# Mutating a helical minibinder against a DUF2271 domain-containing protein

The target is a DUF2271 domain-containing protein from Gammaproteobacteria.

Target sequence: MFRGEKVIKTWAFLVLTLIFTVQARGAEIELSINLAKQTGEYHNPYVAVWIEDDAGKSVRTLVLWREGAKWLKDIRTWWRKVGRRAPELVDSVTSATRPAGDYRLNFSANDDNGEPLAQGNYTLKFEVVRENGGRAIIKQKFRLNGQAQSYDLQGTLETNPTKFSIKE

Starting binder sequence: LEEEIKRLIKIAKFLKKINNELLEIMKKVMKKGEGPEDKRIVSMLQKAMHEIEQARLAIGGIAVRLIEIKEALERQ

The predicted pose of the binder on its target:
């Protein structure tokens, strides 16, 4: 009665192999978000990070640390779809804000549909807004070309200098 | 499709609650100290929260696509 055990192990091995193969694909994006400590009354900043293609179309939302529906207009593609349909979808995309600190994040280089981003030129947009404080936006052009890339993001009043990297 | 959309929204809301719990833990660790081990634990929590956040965004995207399909079928 060992046929069942052998078949089960074969299926498990195939499933495990498939999982590893999928996870080993595609470019990876690394982003450090460094929210500067501030003096005085402090409210955690609202943060949006997204990627636009060379036509200026938003193709990937990476970070959205913001509560409430009315701020989603800054993520144009997602807001247009969500804002037109159902307020109850707001809770699927909004997130709590974060205190000052350094946040190191990794993403697969996929579009919002989960498909790998095509090779080409893109712009990373990184916006930080603090209630009763400043606003900053960083725009960083980058290229997906099959090679590793690294970019220094300048500091602002709201953010310390950080890095944005593509790993292949 | 209406029922599937509602289930996806509930799942995303549940994941948001989990992330809020992780955030509260992270804040307590940050208040405890800024030593190398404290920073390591904060980094691990940030990574876990980040992965959950990306799943929530993906689930929201699926819900939007299902709404579009449902509306297209209703036009027939």
């Amino acid at each position: 009665m060992f046929r069942g055990e052998k078949v089960i192990k074969t299926w498990a091995f195939l499933v495990l192999t498939l999982i590893f193969t999928v996870q080993a694909r595609g470019a990876e994006i690394e982003l450090s978000i460094n929210l500067a400590k501030q003096t005085g009354e402090y409210h955690n900043p609202y943060v949006a990070v997204w990627i636009e293609d060379d036509a200026g179309k938003s193709v990937r939302t990476l970070v959205l640390w913001r509560e409430g529906a009315k701020w989603l207009k800054d993520i144009r593609t997602w807001w247009r779809k969500v804002g037109r349909r159902a307020p109850e979808l707001v809770d699927s995309v909004t997130s709590a804000t974060r205190p000052a600190g350094d946040y190191r994040l990794n993403f697969s280089a996929n579009d919002d549909n989960g498909e790998p981003l095509a090779q080409g030129n893109y712009t990373l947009k990184f916006e930080v807004v603090r209630e009763n404080g400043g606003r900053a936006i960083i725009k960083q052009k980058f290229r997906l070309n099959g090679q590793a890339q690294s970019y220094d993001l300048q500091g602002t009043l709201e953010t310390n200098p950080t890095k944005f990297s593509i790993k292949e | 499709l209406e029922e599937e959309i509602k289930r996806l929204i509930k799942i995303a809301k549940f994941l948001k609650k989990i992330n809020n719990e992780l955030l509260e833990i992270m804040k307590k660790v940050m208040k405890k100290g800024e030593g190398p081990e404290d920073k390591r634990i904060v980094s691990m929590l940030q990574k876990a929260m980040h992965e959950i956040e990306q799943a929530r965004l993906a689930i929201g995207g699926i819900a939007v696509r299902l709404i579009e399909i449902k509306e297209a079928l209703e036009r027939q």

All structures and effects described here are computed, and none has been measured by experiment.

## 1. E53L and L57I

With E53L and L57I, both in the binder's second helix, the design is expected to be a far weaker binder than the starting sequence, which remains the reference. Glu53 hydrogen bonds to the target's Ser95, while Leu57 lightly brushes target residues Thr61, Leu62, Ser92 and Val93. The mutant cannot be placed reliably on the target, so there are no new contacts to read. Leucine cannot make the glutamate's hydrogen bond, and isoleucine branches closer to the backbone than leucine, so either change could be responsible.

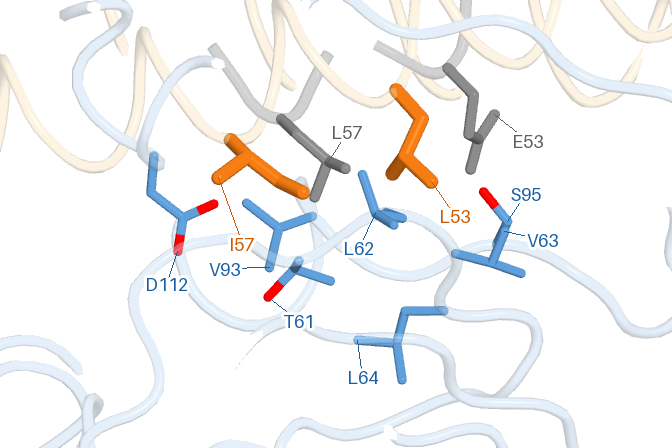
E53L and L57I near target Thr61, Leu62, Val93 and Ser95, with old side chains in gray, new ones in orange and target residues in blue. Here and below, any dashes link polar atoms that lie close in one sampled model; the text follows the consensus of the predictions, so the two can differ.

## 2. K13T

K13T, in the first helix, leaves the predicted binding about where it was. Lys13 lies against the target's Asp91, whereas the shorter threonine only grazes Ser92. The lysine's contact seems to contribute little in this setting, and the reference is unchanged.

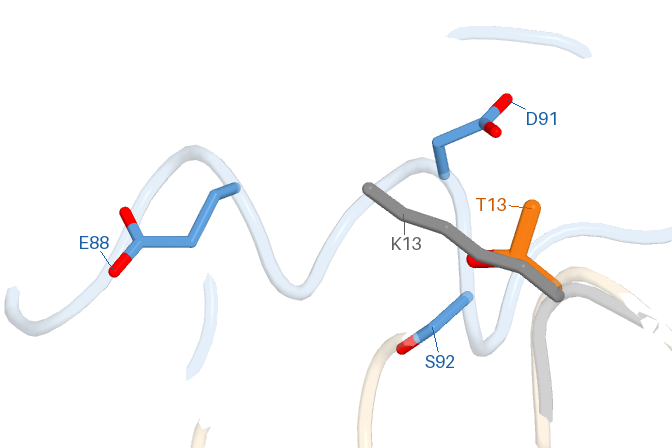
K13T with target Glu88, Asp91 and Ser92.

## 3. G61F

The G61F design is more likely to bind, by the model, and becomes the reference. Gly61, in the second helix, has no lasting contact with the target, but the phenylalanine ring reaches the target's Leu89 and Asp112. Binder Val64 also settles against Leu89, while binder Met49 loses its contact with target Arg98. The ring probably fills space that glycine leaves empty, and replacing a flexible glycine may also steady the helix.

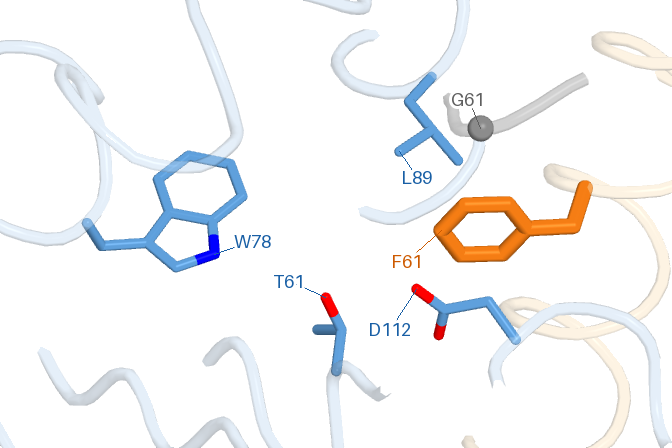
G61F with target Thr61, Trp78, Leu89 and Asp112.

## 4. F14L

F14L makes no real difference to how well the design is expected to bind, and is not kept. Neither side chain holds a steady contact with the target from this position in the first helix. Binder His50 stops resting against target Asn106, apparently at little cost.

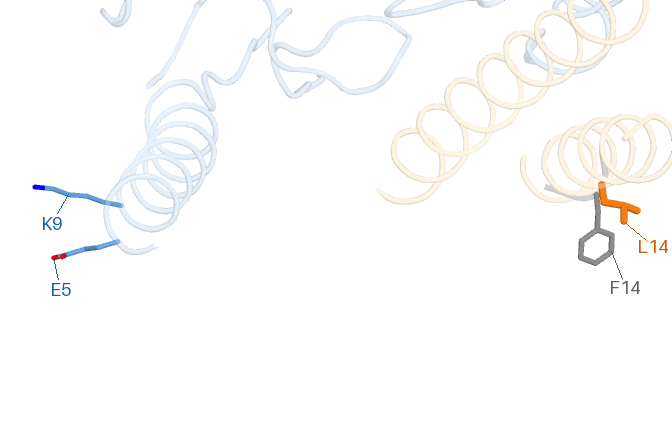
F14L with target Glu5 and Lys9.

## 5. I11E

The mutation I11E gives what is expected to be a weaker binder, so the reference stands. Ile11, in the first helix, has no regular partner on the target, and the glutamate only skims the target's Ala12. Elsewhere, binder Met26 and Met49 gain contacts with target Pro99 and Arg98, respectively. None of this explains the loss, although a charge may be unwelcome where the binder had a hydrophobic side chain.

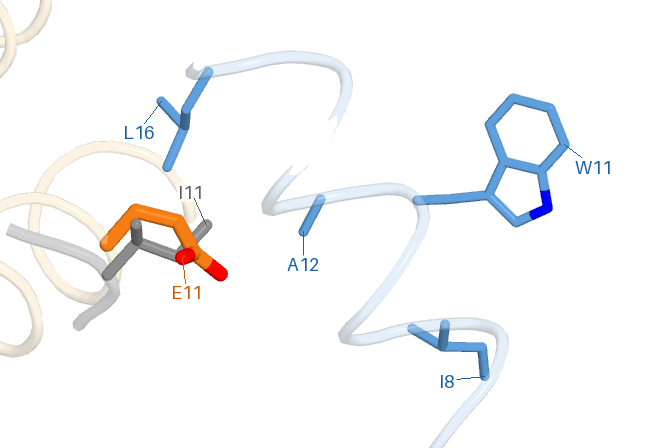
I11E with target Ile8, Trp11, Ala12 and Leu16.

## 6. K16Y

By the model, K16Y makes the design less likely to bind, and it is set aside. In the reference, Lys16 extends from the first helix to hydrogen bond with the target's Thr94 and the backbone of its Glu67. With tyrosine, the predicted arrangement of the complex is too uncertain to interpret. A rigid, neutral ring is plausibly a poor substitute for a flexible chain with a charged tip.

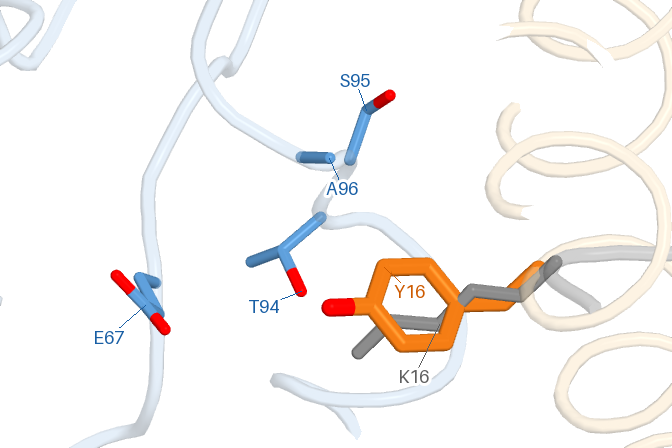
K16Y with target Glu67, Thr94, Ser95 and Ala96.

## 7. A12T and H50L

Combining A12T in the first helix with H50L in the second yields a design about as likely to bind as the reference, by the model. Thr12 keeps the alanine's contact with target Ser92 and adds a hydrogen bond to it. Leu50 covers the same target strand as the histidine, at Leu105, Asn106 and Phe107, but gives up the hydrogen bond to the Asn106 backbone. A gain at one site may offset a loss at the other, or both may be neutral. Neither mutation is carried forward.

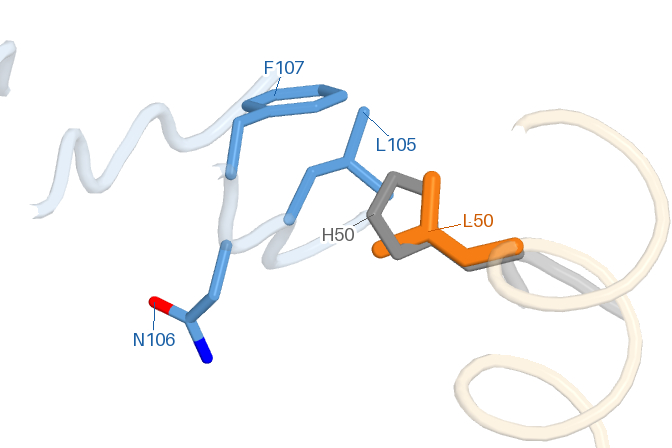
H50L with target Leu105, Asn106 and Phe107.

## 8. E51H

Predicted binding is essentially unchanged by E51H. Although it sits next to His50 in the second helix, position 51 makes no persistent contact with the target as either glutamate or histidine. Its charge seems to matter little, and the reference keeps Glu51.

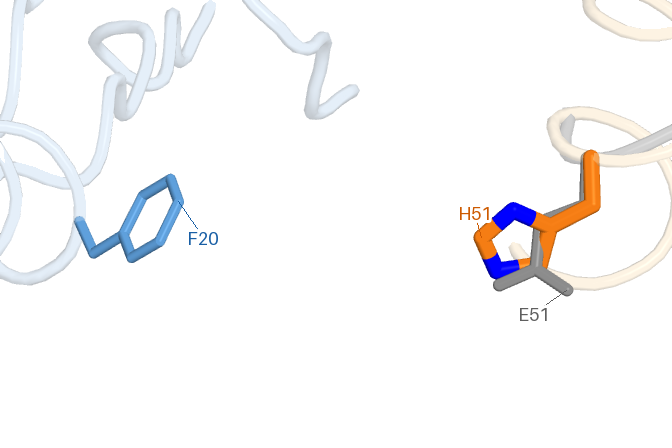
E51H with target Phe20.

## 9. K16H

The K16H design is expected to be a weaker binder and does not replace the reference. Histidine hydrogen bonds to the backbone of target Thr94 and leans on Ser95, but the lysine's bond to the Glu67 backbone is gone. Gains elsewhere, including a salt bridge from binder Glu68 to target Lys81, do not make up the difference. As with tyrosine, the ring probably lacks the flexible reach and positive charge that suit this site.

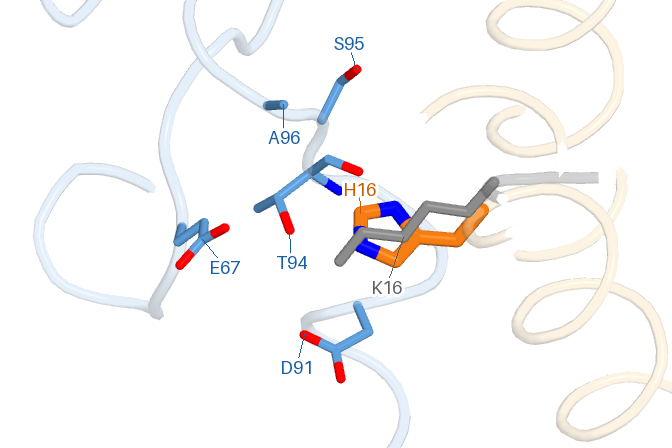
K16H with target Glu67, Asp91, Thr94, Ser95 and Ala96.

## 10. I9S and K16L

Together, I9S and K16L leave the design less likely to bind, by the model, and both are dropped. In the first helix, Ser9 rests against target Leu89, where Ile9 had only a glancing contact with Ser92. Leu16 touches target Ser95 but cannot make the lysine's hydrogen bonds to Glu67 and Thr94. The paired mutations cannot be separated, though the result agrees with the other replacements of Lys16.

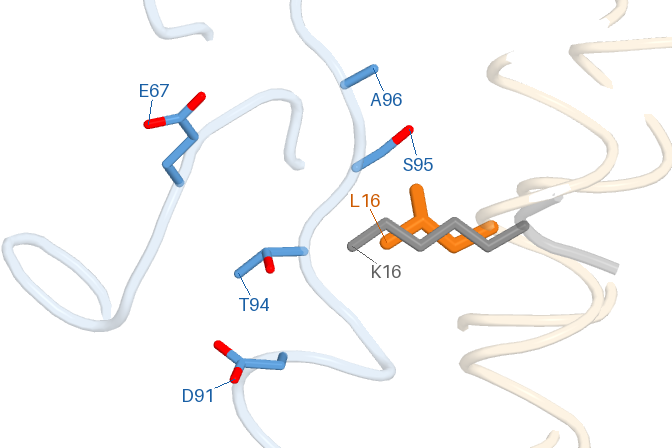
K16L with target Glu67, Asp91, Thr94, Ser95 and Ala96.

## 11. H50N

With H50N, the design is expected to be a stronger binder, and it takes over as the reference. Asparagine retains the histidine's contact with target Leu105 and its hydrogen bond to the Asn106 backbone, while giving up the packing against Asn106 and Phe107. Binder Gln46 gains a hydrogen bond to the backbone of target Arg104, and binder Leu23 meets target Arg98. A compact amide suits the exposed backbone of a strand and may let the helix sit more comfortably. Leu50 covers more of the strand without that bond and brings no gain alongside A12T, which suggests that coverage alone is not enough.

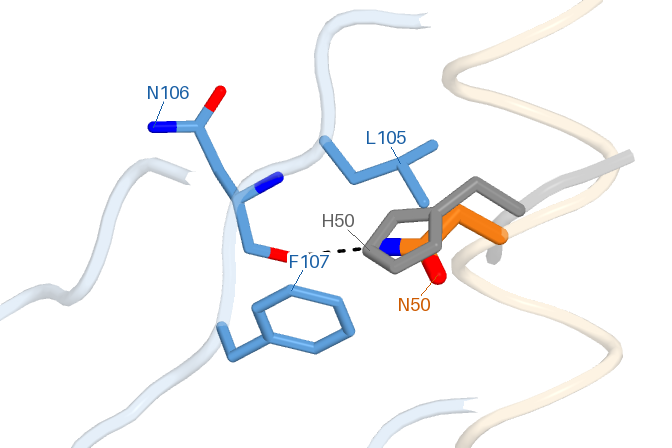
H50N with target Leu105, Asn106 and Phe107.

## 12. R56K and F61A

The model rates the design carrying R56K and F61A as less likely to bind, so neither second-helix mutation is adopted. Lys56 preserves the arginine's hydrogen bond to the backbone of target Thr94 and adds one to the Ser92 backbone. Ala61 touches target Asn113 in place of the ring's contact with Asp112. Other contacts shift too, and binder Gln54 loses its hydrogen bond to target Arg60. Given the effect of G61F, removing the ring is the likelier cause, but R56K is not tested alone.

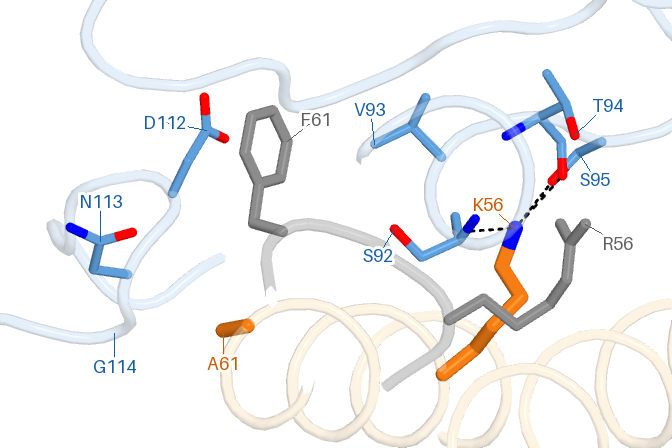
R56K and F61A with target Ser92, Thr94, Asp112 and Asn113.

## 13. M49Y

M49Y is expected to produce a much weaker binder, and the reference retains its methionine. Met49, in the second helix, is only just in contact with target Arg98, yet with tyrosine the model finds no dependable way to dock the binder. So light a contact does not account for so large a loss. The site may have room for a slender, flexible chain but not for a ring.

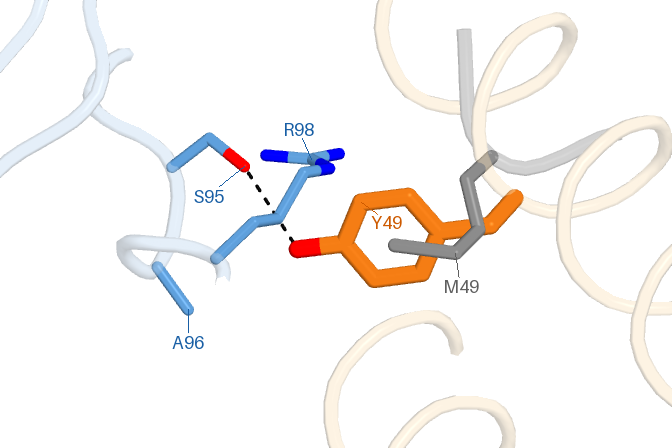
M49Y with target Ser95, Ala96 and Arg98.

## 14. M30A and E53Y

A design with both M30A and E53Y is far less likely to bind, by the model, and is discarded. Met30, in the first helix, sits loosely by target Pro99 and Tyr103, while Glu53 hydrogen bonds to target Ser95. The mutant's position on the target is unresolved. Both designs that replace Glu53 fare very poorly, which points to a need for its carboxylate, although each carries another mutation.

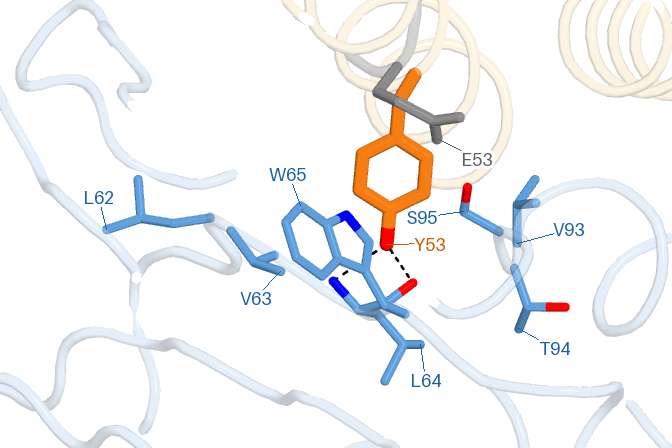
E53Y with target Leu62, Trp65, Val93 and Ser95.

## 15. F61L

F61L lowers the modelled likelihood of binding, so Phe61 stays. Leucine still lies against target Asp112. Farther along the second helix, Val64 gains a contact with target Val82 and Ile67 loses one with target Glu88. The local contacts hardly distinguish the two side chains, but the preference for phenylalanine over glycine and leucine suggests that a broad, flat ring fills this space best.

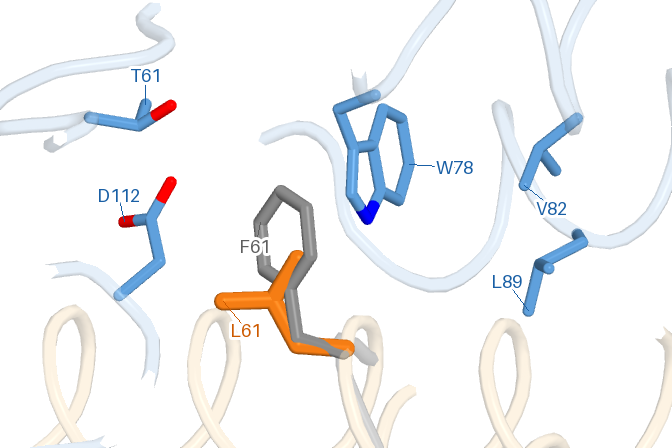
F61L with target Thr61, Trp78, Val82, Leu89 and Asp112.

## 16. Q46I and A58R

Introducing Q46I and A58R into the second helix gives what is expected to be a stronger binder, and this design is the new reference. Ile46 stays against target Tyr103 but forfeits the glutamine's hydrogen bonds to the backbone of Asp102 and Arg104. Arg58 reaches the fringe of the target loop holding Asn110, Asp112 and Gly114, which alanine does not engage. Binder Lys16 also gains a hydrogen bond to the backbone of target Asp91. Hydrophobic packing on the tyrosine or a positive charge near Asp112 could each help, and the credit cannot be divided.

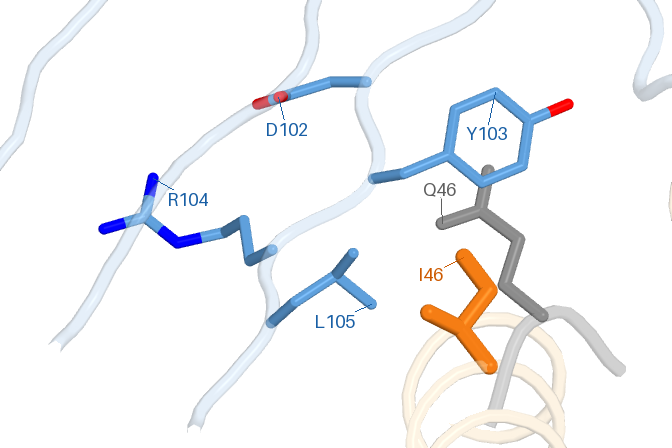
Q46I with target Asp102, Tyr103, Arg104 and Leu105.

## 17. A12L and I62V

The design with A12L and I62V is more likely to bind, by the model, and both mutations are kept. From the first helix, Leu12 extends the alanine's contact with target Ser92 to Val93, a good partner for a hydrophobic side chain. Position 62 in the second helix remains without a steady target contact. Binder Glu53 gains a hydrogen bond to target Trp65, and binder Leu23 returns to target Arg98. Leu12 is the more plausible source of the gain, though I62V could act through the binder's own packing.

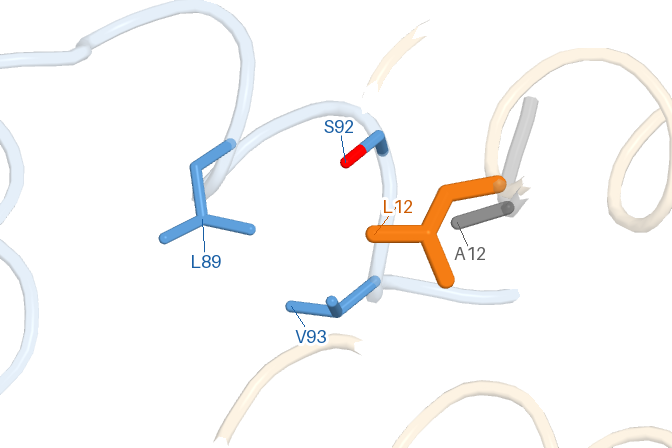
A12L with target Leu89, Ser92 and Val93.

## The final design and what the target favors

The best design carries A12L, Q46I, H50N, A58R, G61F and I62V. It is expected to be a far stronger binder than the starting sequence, and its interface is predicted with confidence.

Final binder sequence: LEEEIKRLIKILKFLKKINNELLEIMKKVMKKGEGPEDKRIVSMLIKAMNEIEQARLRIGFVAVRLIEIKEALERQ

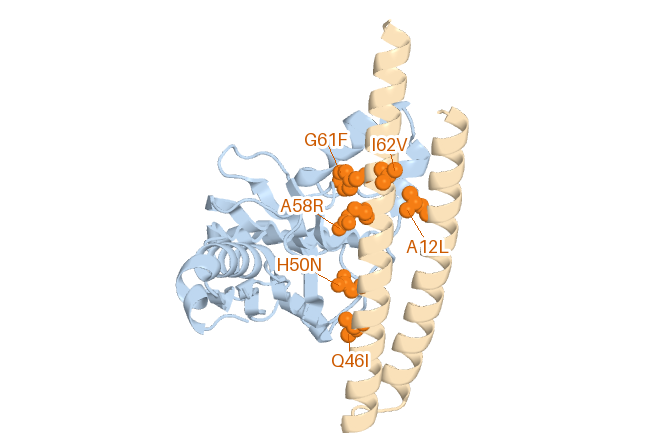
The final complex, with the target in pale blue, the binder in pale orange and side chains that differ from the start as orange spheres.

The predictions favor an aromatic ring at binder position 61, where phenylalanine finally rests against target Trp78, Trp79 and Asp112, and a small polar side chain at 50 that bonds to the backbone of target Asn106. They also favor lysine at 16, which ends up in a salt bridge with target Asp91 and a hydrogen bond with Thr94. Glu53, linked in the final model to target Trp65, Ser95 and Arg98, appears worth preserving.

With evidence only from paired mutations, the predictions support hydrophobic side chains at binder positions 12 and 46, against target Val93 and Tyr103, and arginine at 58 beside target Gly114. Binder Gln54 and Arg56 supply further hydrogen bonds, to target Arg60 and Leu62 and to the Ser92 to Ser95 stretch, respectively, though neither is tested alone.

Binder positions 13, 14 and 51 tolerate the substitutions tried. The model argues against glutamate at 11, tyrosine at 49, trading Lys16 for a ring or a hydrophobic chain, shrinking Phe61 and, less certainly, removing the carboxylate at 53.